The target is a DUF4054 domain-containing protein from Erwinia: MSNLLNINAEEIITLFRKHFPDLPENMESSVSAILVTEPPQEVNAEVTLSGQGEGHLVHCQIIEGYSNICTGKAAPPIFPLQLASTGTLSSADYALLFRETAHFYLAASLALTGILFYNAEKQQLLGIYTGSAIASDDSVSFVLAGGWHSKTLD

Here is the starting nanobody, numbered sequentially along its chain: QVQLVESGGGLVQAGGSLRLSCAASGRTSSINKVGWFRQAPGKERDIVAAINFDTGRIYYADSVKGRFTISRDNAKNTVYLQMNSLKPEDTAVYYCNAKYYSRGDLGGLYSWGQGTQVTVSS

Computed backbone of the complex, before any changes:
């Protein structure tokens, strides 16, 4: 009865272990800890894939509370992919997330889009994006290197 | 780690047929997906057809549906593109692209072939 909040955690865990079997052994517990925290620590965000040919970029843009954007280079998808997702970014420590992110893993399907943000050592999960599904007949995954920037308003 | 070589291109009259081959070598058992792409002069490389080796899913661009067929022969490590009812608009360099996995690379790697020219005369 009180398990409705855990549905997204279980879906994210299943999706990421399928696409990234070598993620750390503590991935499942870390995802659960971040996503089921009370009160929730989350902000609205958007995820997009931009570019063409060999120059594809994944962007995760926060749209409230912070002006930060995370960008990473993606390999071109073989199956056509429109990645335009809206959702939430969850973190126990947004300052740490923005400072320490060096790798992130994207997995997306007809059910949802998720991103796991890791530090350089790939040992600490710093944040999780969960959002709307992709418009594709096939699930996708990317391993990305990159970090967060603040947009400076002029 | 995975090398791809295309073959089977050439000059053909409109309405004719060609079969392209994409022969893979190296760590071919790790291939996840293969796609055929084409590039006409002055244009970007566009997807034509793709096959997912794990699920069997196939994609065709609208411009080629019903005329082109993608298939694979696992024993020969080869993916084919059968092109029927060819039109002058199909004139392009055709490339295959494979996504494959290597140990220590969680998200996969990509290889392109060198391309094969297809020219369809009216």
């Amino acid at each position: 009865m009180s398990n409705l909040l855990n549905i997204n955690a279980e879906e994210i865990i299943t999706l990421f272990r399928k696409h990234f079997p070598d993620l750390p052994e503590n991935m499942e517990s870390s995802v659960s800890a971040i996503l089921v925290t009370e009160p929730p620590q989350e902000v609205n965000a958007e995820v997009t894939l931009s570019g063409q040919g060999e120059g594809h970029l994944v962007h995760c843009q926060i749209i409230e509370g912070y002006s930060n954007i995370c960008t990473g280079k993606a390999a071109p998808p073989i199956f056509p992919l429109q990645l335009a997702s809206t959702g939430t970014l969850s973190s126990a420590d947004y300052a740490l997330l923005f400072r320490e992110t060096a790798h992130f893993y994207l997995a997306a399907s007809l059910a949802l889009t998720g991103i796991l943000f890791y530090n350089a050592e790939k040992q600490q999960l710093l944040g999780i994006y969960t959002g709307s599904a992709i418009a594709s007949d096939d699930s996708v995954s990317f391993v990305l290197a990159g970090g967060w920037h603040s947009k400076t308003l002029d | 780690q995975v090398q791809l070589v295309e073959s089977g291109g050439g000059l053909v009259q409109a309405g004719g047929s060609l079969r392209l081959s994409c022969a893979a070598s190296g760590r071919t058992s790790s291939i996840n997906k293969v796609g055929w792409f084409r590039q006409a002069p002055g244009k970007e490389r566009d997807i034509v057809a793709a096959i997912n080796f794990d699920t069997g899913r196939i994609y065709y661009a609208d411009s080629v549906k019903g005329r082109f067929t993608i298939s694979r022969d696992n024993a020969k490590n080869t993916v084919y593109l059968q092109m029927n009812s060819l039109k002058p608009e199909d004139t392009a360099v055709y490339y295959c692209n494979a996504k494959y996995y290597s140990r220590g690379d969680l998200g996969g790697l990509y290889s392109w072939g060198q391309g094969t020219q297809v020219t369809v005369s009216s």

Every structure and outcome we discuss is a computer prediction, and none is a laboratory measurement.

Round one applies N52S/G107R to the starting design, and the variant ranks far lower. In CDR2, the binder's Asn52 rests against target Phe79 and hydrogen-bonds to target Asp138, a reach the shorter serine may not manage. In CDR3, Gly107 grazes the target's Phe20, Ser141 and Val143, where arginine could be too bulky. The variant has no reliable pose, so both explanations are inferences. The starting design remains the template, our best so far.

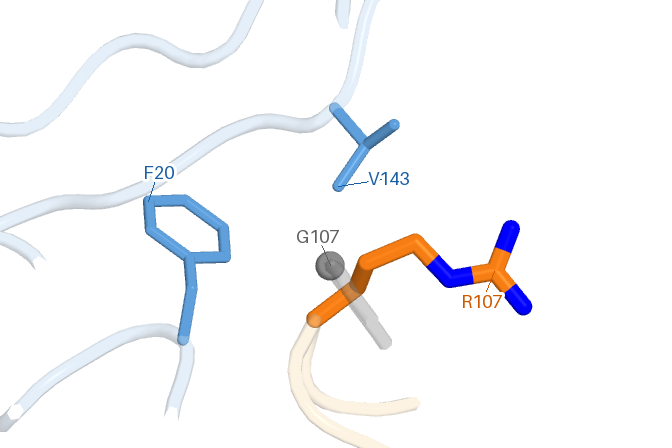
G107R beside target Phe20 and Val143, with the old residue in gray, the new side chain in orange and the target's residues in blue. Throughout, dashed lines are the polar contacts of just the one model drawn; some don't hold up in repeat predictions, and the text doesn't count them.

In round two, G35Y/A98W brings a large predicted loss. The binder's Gly35, in CDR1, and Ala98, in CDR3, both lie at the edge of target Ile78. Aromatic rings can suit an isoleucine, but they need room, and these may crowd either the target or the nanobody's own fold.

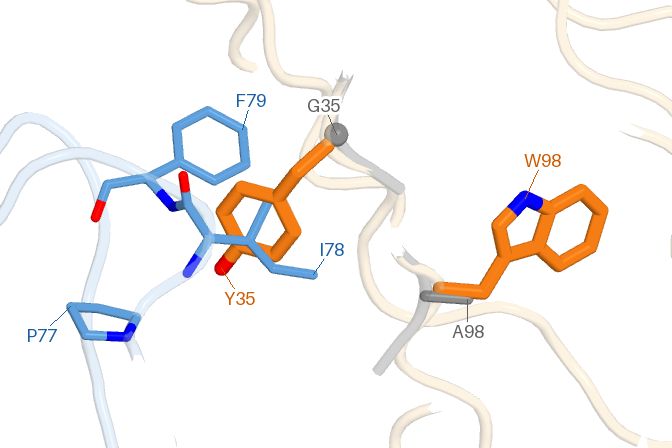
G35Y/A98W laid onto the template's pose, near target Pro77, Ile78 and Phe79.

Round three, I51F/G107H, ranks far worse than the template. The binder's Ile51 only brushes target Phe79 and probably serves mainly to support CDR2. Phenylalanine might distort that loop, or histidine might fit poorly beside target Phe20 and Val143. The predicted complex is too uncertain to tell us which.

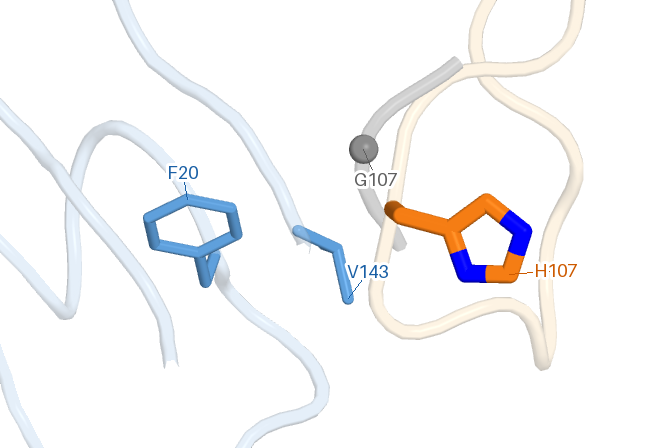
G107H with target Phe20 and Val143.

With A50V/Y101F in round four, predicted affinity decreases sharply. The binder's Ala50, in CDR2, sits against target Phe79, and its Tyr101, in CDR3, just reaches target Ser141. Both replacements look mild, but valine adds a branch close to the backbone and phenylalanine removes a hydroxyl. The contacts alone do not explain so large a drop.

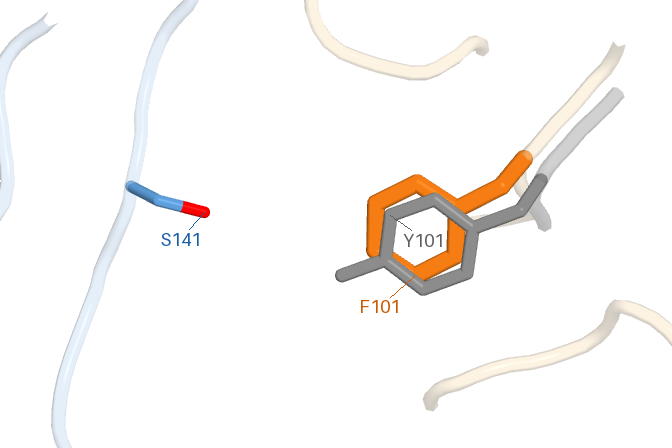
Y101F superimposed on the template's pose, next to target Ser141.

Round five tries A50L/R57D, which ranks much lower. The binder's Arg57, in CDR2, lies against target Asp137, so aspartate would bring negative charges together. Leucine may also overfill the space alanine occupies beside target Phe79. Either could explain why no dependable pose emerges.

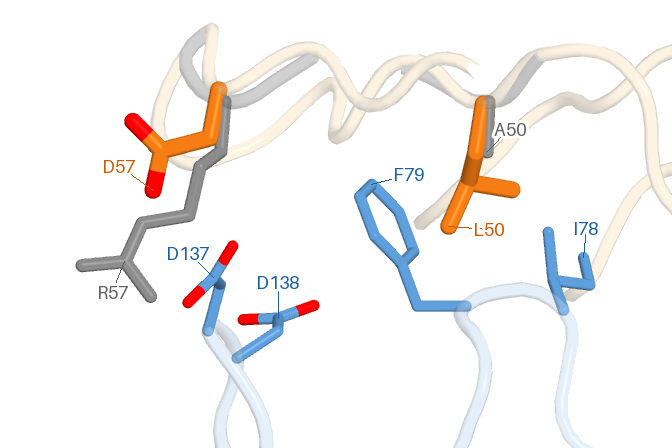
A50L/R57D on the template's pose, with target Ile78, Phe79, Asp137 and Asp138.

Round six combines V34M/K99Y/L106S/G107A, and the predicted loss is large. The binder's Leu106, in CDR3, leans on target Asp22 and Tyr105, and serine offers them much less surface. The other replacements enlarge residues that make only glancing contact, Val34 and Lys99 near target Ile78 and Gly107 near target Phe20. We cannot separate their effects.

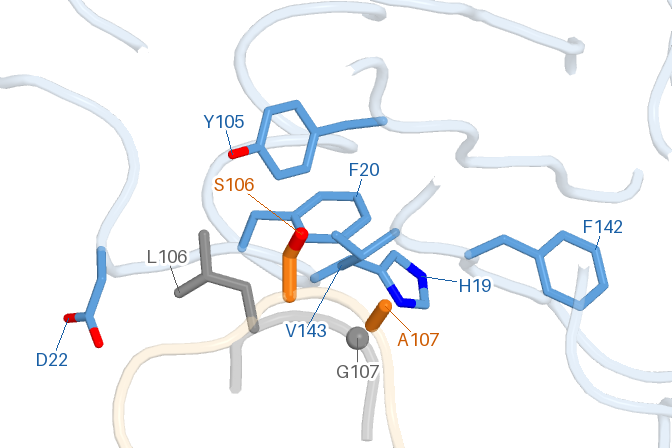
L106S/G107A laid onto the template's pose, among target residues including Phe20, Asp22, Tyr105 and Val143.

In round seven, K33L/R57F/L106Q/G107K ranks far worse. The binder's Lys33, in CDR1, lies along target Phe79, forms a salt bridge with target Asp138 and hydrogen-bonds to the backbone of target Ser139. Leucine could preserve only the nonpolar contact. With Arg57 also gone, the target's acidic loop loses its positive partners, while glutamine and lysine bring polar tips toward a largely hydrophobic patch. The template is still the starting design.

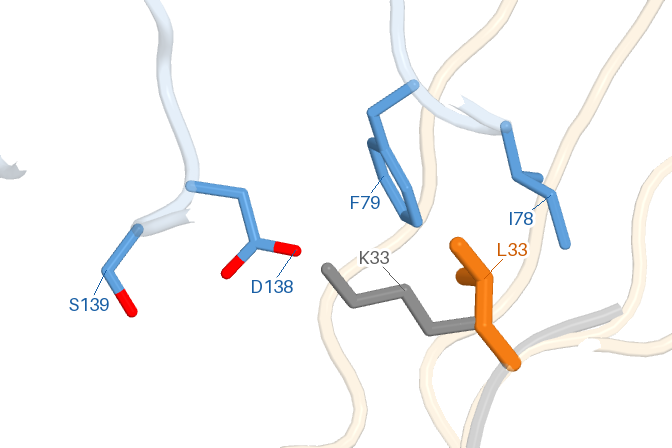
K33L superimposed on the template's pose, with target Ile78, Phe79, Asp138 and Ser139.

Round eight tries R103K/G108W, and predicted affinity increases. Neither of these CDR3 positions holds a steady contact in the template. Now Lys103 rests against target Asp22, a suitable neighbor for a positive side chain. Trp108 lies against target Phe20 and hydrogen-bonds to the target's Ser141 and His19 backbone, using both its broad ring and its polar atoms. The binder's unchanged Tyr101 also gains contact with target Pro21 and a hydrogen bond to target Asp22. Tryptophan's contacts are the more striking, but neither replacement is tested alone. Both enter the template.

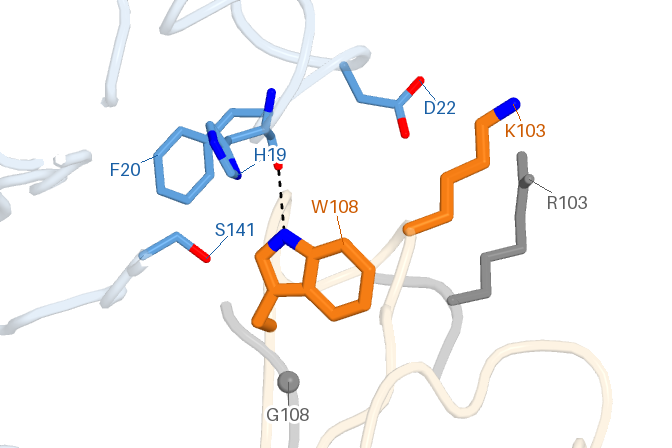
R103K/G108W with target His19, Phe20, Asp22 and Ser141.

Round nine, Y59W/L106A, ranks higher than that new template. In CDR2, Trp59 keeps tyrosine's partners, target Phe79 and Pro80, and its larger ring may cover them better. Ala106 still reaches target Asp22, so that contact does not require leucine. Elsewhere, the binder's Ile47 meets target Ile78, and its Lys99 hydrogen-bonds to the backbone of target Ser141. We carry both replacements forward.

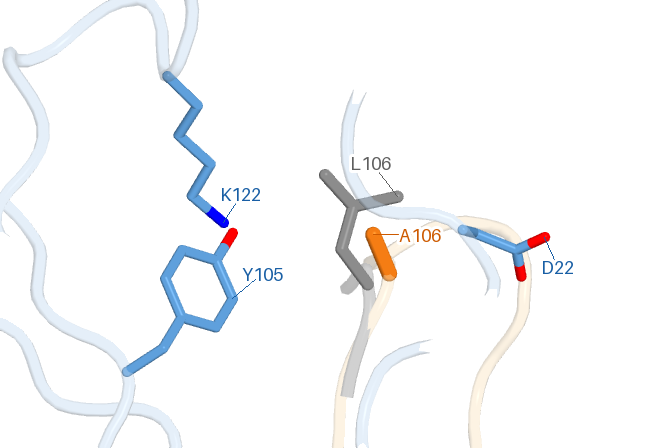
L106A with target Asp22, Tyr105 and Lys122.

For round ten we have K33E/W59Y/K99Y/A106S and a large predicted loss. Glu33 stays against target Ile78 and Phe79 and hydrogen-bonds to their backbone, but the salt bridge with target Asp138 gives way to a close pair of negative charges. Tyr99 abandons lysine's hydrogen bonds to target Ser141 for the target's stretch from Ala75 to Ile78. Ser106 makes only faint contact, Tyr59 keeps tryptophan's partners, and the binder's Arg45 loses its salt bridge with target Glu54. Charge repulsion is a plausible cause, though it is not isolated. Notice that new contacts need not make up for lost ones. The template stays.

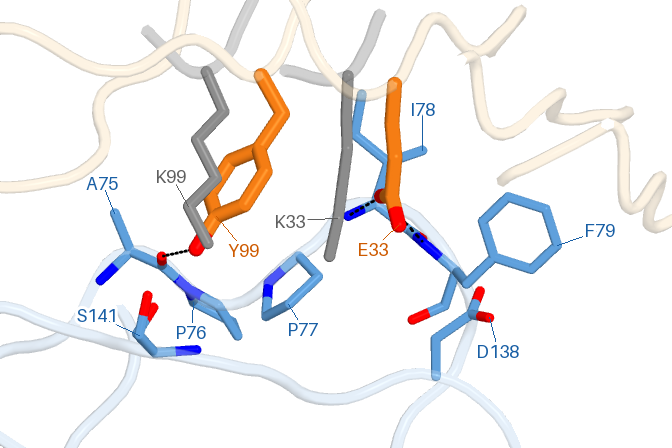
K33E/K99Y with the target's Ala75 to Phe79 stretch, Asp138 and Ser141.

Round eleven combines N32D/A50P/K99R/A106I and ranks better. The binder's Ile106 keeps target Asp22 and extends to target Leu23, a natural partner for a hydrophobic side chain. Arg99 preserves the hydrogen bonds to target Ser141. Pro50, like alanine, fits against target Ile78 and Phe79, perhaps because its ring is compact. Binder position 32 has no stable contact before or after. Meanwhile, the binder's Ile47 shifts from target Ile78 to Pro80, and its Trp108 loses the bond to target Ser141. No single replacement can claim the gain, and all four join the template.

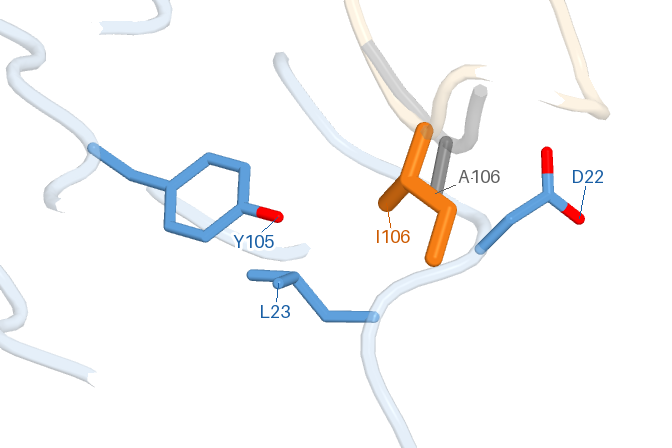
A106I with target Asp22, Leu23 and Tyr105.

With Y101G/Y110L in round twelve, predicted affinity decreases steeply. The binder's Tyr101 lies against target Pro21 and Asp22, hydrogen-bonding to the latter's backbone and side chain. Glycine removes that ring and hydroxyl and may loosen CDR3. Leucine, in turn, may cover target Ala75 and Ile78 less well than the binder's Tyr110 does. Neither replacement is kept.

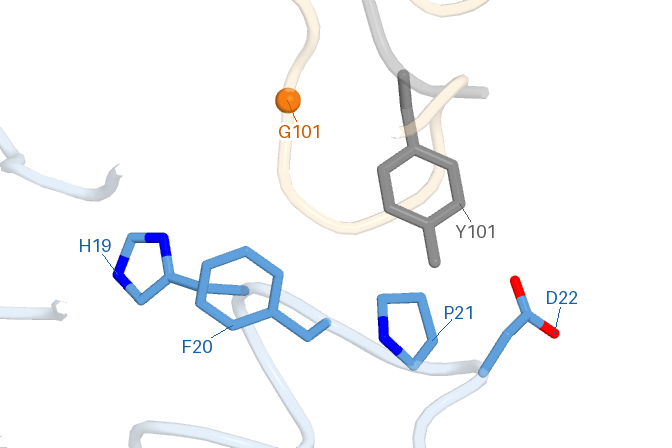
Y101G on the template's pose, beside target His19, Phe20, Pro21 and Asp22.

Round thirteen, P50L/W108S, ranks far lower. Serine has no ring to set against target Phe20, and leucine may crowd target Ile78 and Phe79 where proline fits. Without a trustworthy pose this remains an inference, though it agrees with the earlier rounds at both positions.

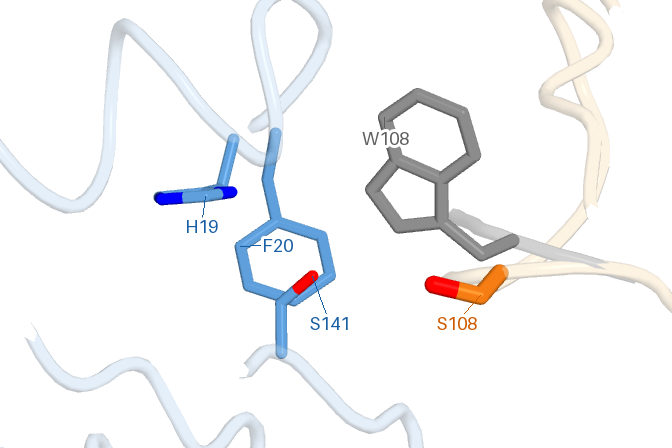
W108S laid onto the template's pose, with target His19, Phe20 and Ser141.

In round fourteen, G35K/N52K gives a large predicted loss. Lysine at binder position 52 might seem a good partner for target Asp138, but asparagine already hydrogen-bonds there, and a longer side chain could overshoot. Lysine at binder position 35 would put both bulk and charge beside the target's hydrophobic Ile78.

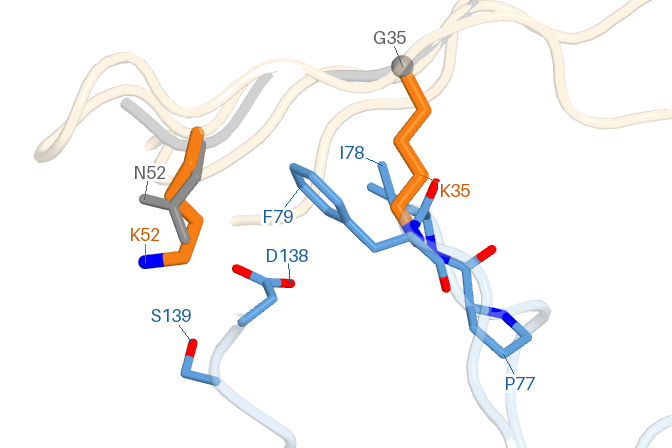
G35K/N52K superimposed on the template's pose, with target Pro77, Ile78, Phe79, Asp138 and Ser139.

Round fifteen tries G35V/G107I, and it ranks much worse. Hydrophobic side chains should suit the neighbors of these binder glycines, target Ile78 for the first and target Phe20 and Val143 for the second. Yet no convincing complex is predicted, which suggests that space or backbone shape is limiting at one or both positions.

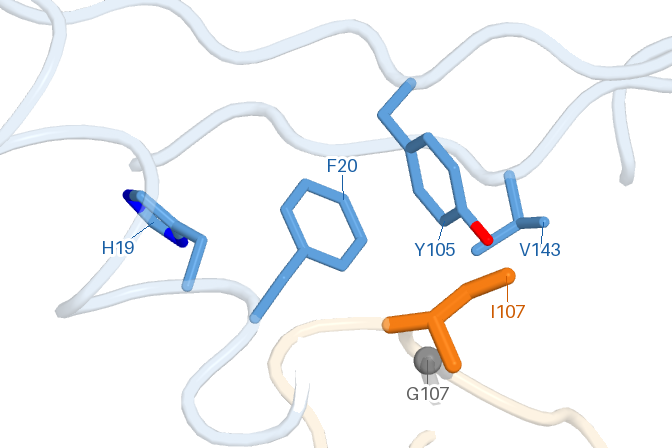
G107I on the template's pose, with target His19, Phe20, Tyr105 and Val143.

Round sixteen, V34L/N97R, ranks about level with the template. The binder's Leu34, like valine, only skims target Ile78. In CDR3, Arg97 keeps asparagine's contact with that isoleucine and reaches target Pro76, hydrogen-bonding to its backbone. The binder's Trp108 regains its bond to target Ser141, while its Tyr101 loses the one to the backbone of target Asp22. These shifts may cancel, and the template is unchanged.

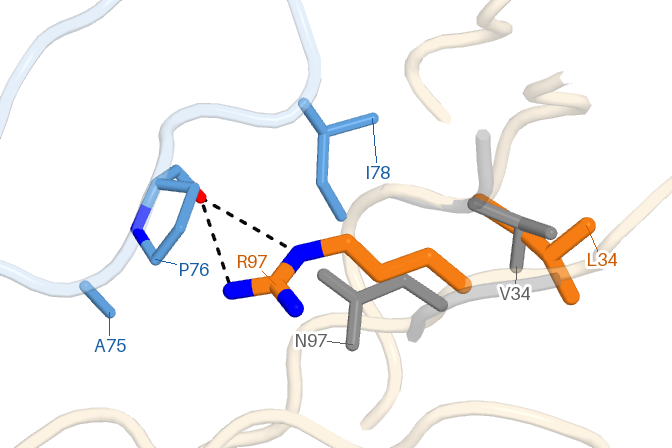
V34L/N97R with target Ala75, Pro76 and Ile78.

The best design overall is therefore the one from round eleven, carrying N32D/A50P/Y59W/K99R/R103K/L106I/G108W relative to the start. It ranks far higher than the starting nanobody, with moderate confidence in its predicted interface.

Its sequence is: QVQLVESGGGLVQAGGSLRLSCAASGRTSSIDKVGWFRQAPGKERDIVAPINFDTGRIWYADSVKGRFTISRDNAKNTVYLQMNSLKPEDTAVYYCNARYYSKGDIGWLYSWGQGTQVTVSS

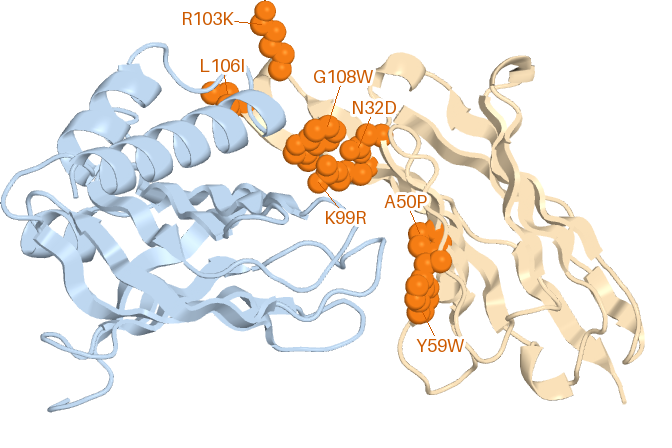
The whole final complex, with the target in pale blue, the binder in pale orange and the side chains that differ from the start as orange spheres.

So what does this target want? Around its Ile78, Phe79 and Pro80, the predictions favor a close hydrophobic fit, supplied by the binder's Phe37, Ile47, Trp59 and Tyr110, with a compact proline or alanine at position 50. At the target's Asp137 and Asp138, they favor positive charge and hydrogen bonding from the binder's Arg57, Lys33 and Asn52. Framework Arg45 likewise pairs with target Glu54.

In CDR3, they favor aromatic side chains that can also hydrogen-bond, Tyr101 and Trp108, against the target's loop from His19 to Asp22. The preferred designs also have lysine at 103, a nonpolar residue at 106, and lysine or arginine at 99 reaching target Ser141.

The predictions disfavor acidic residues at binder positions 33 and 57, valine or leucine at 50, removal of the CDR3 rings, and every tested replacement of Gly35 or Gly107. Each of those changes comes with others, so the individual lessons are tentative. Together they favor covering the target's hydrophobic loop, complementing its acids and leaving those two binder glycines in place.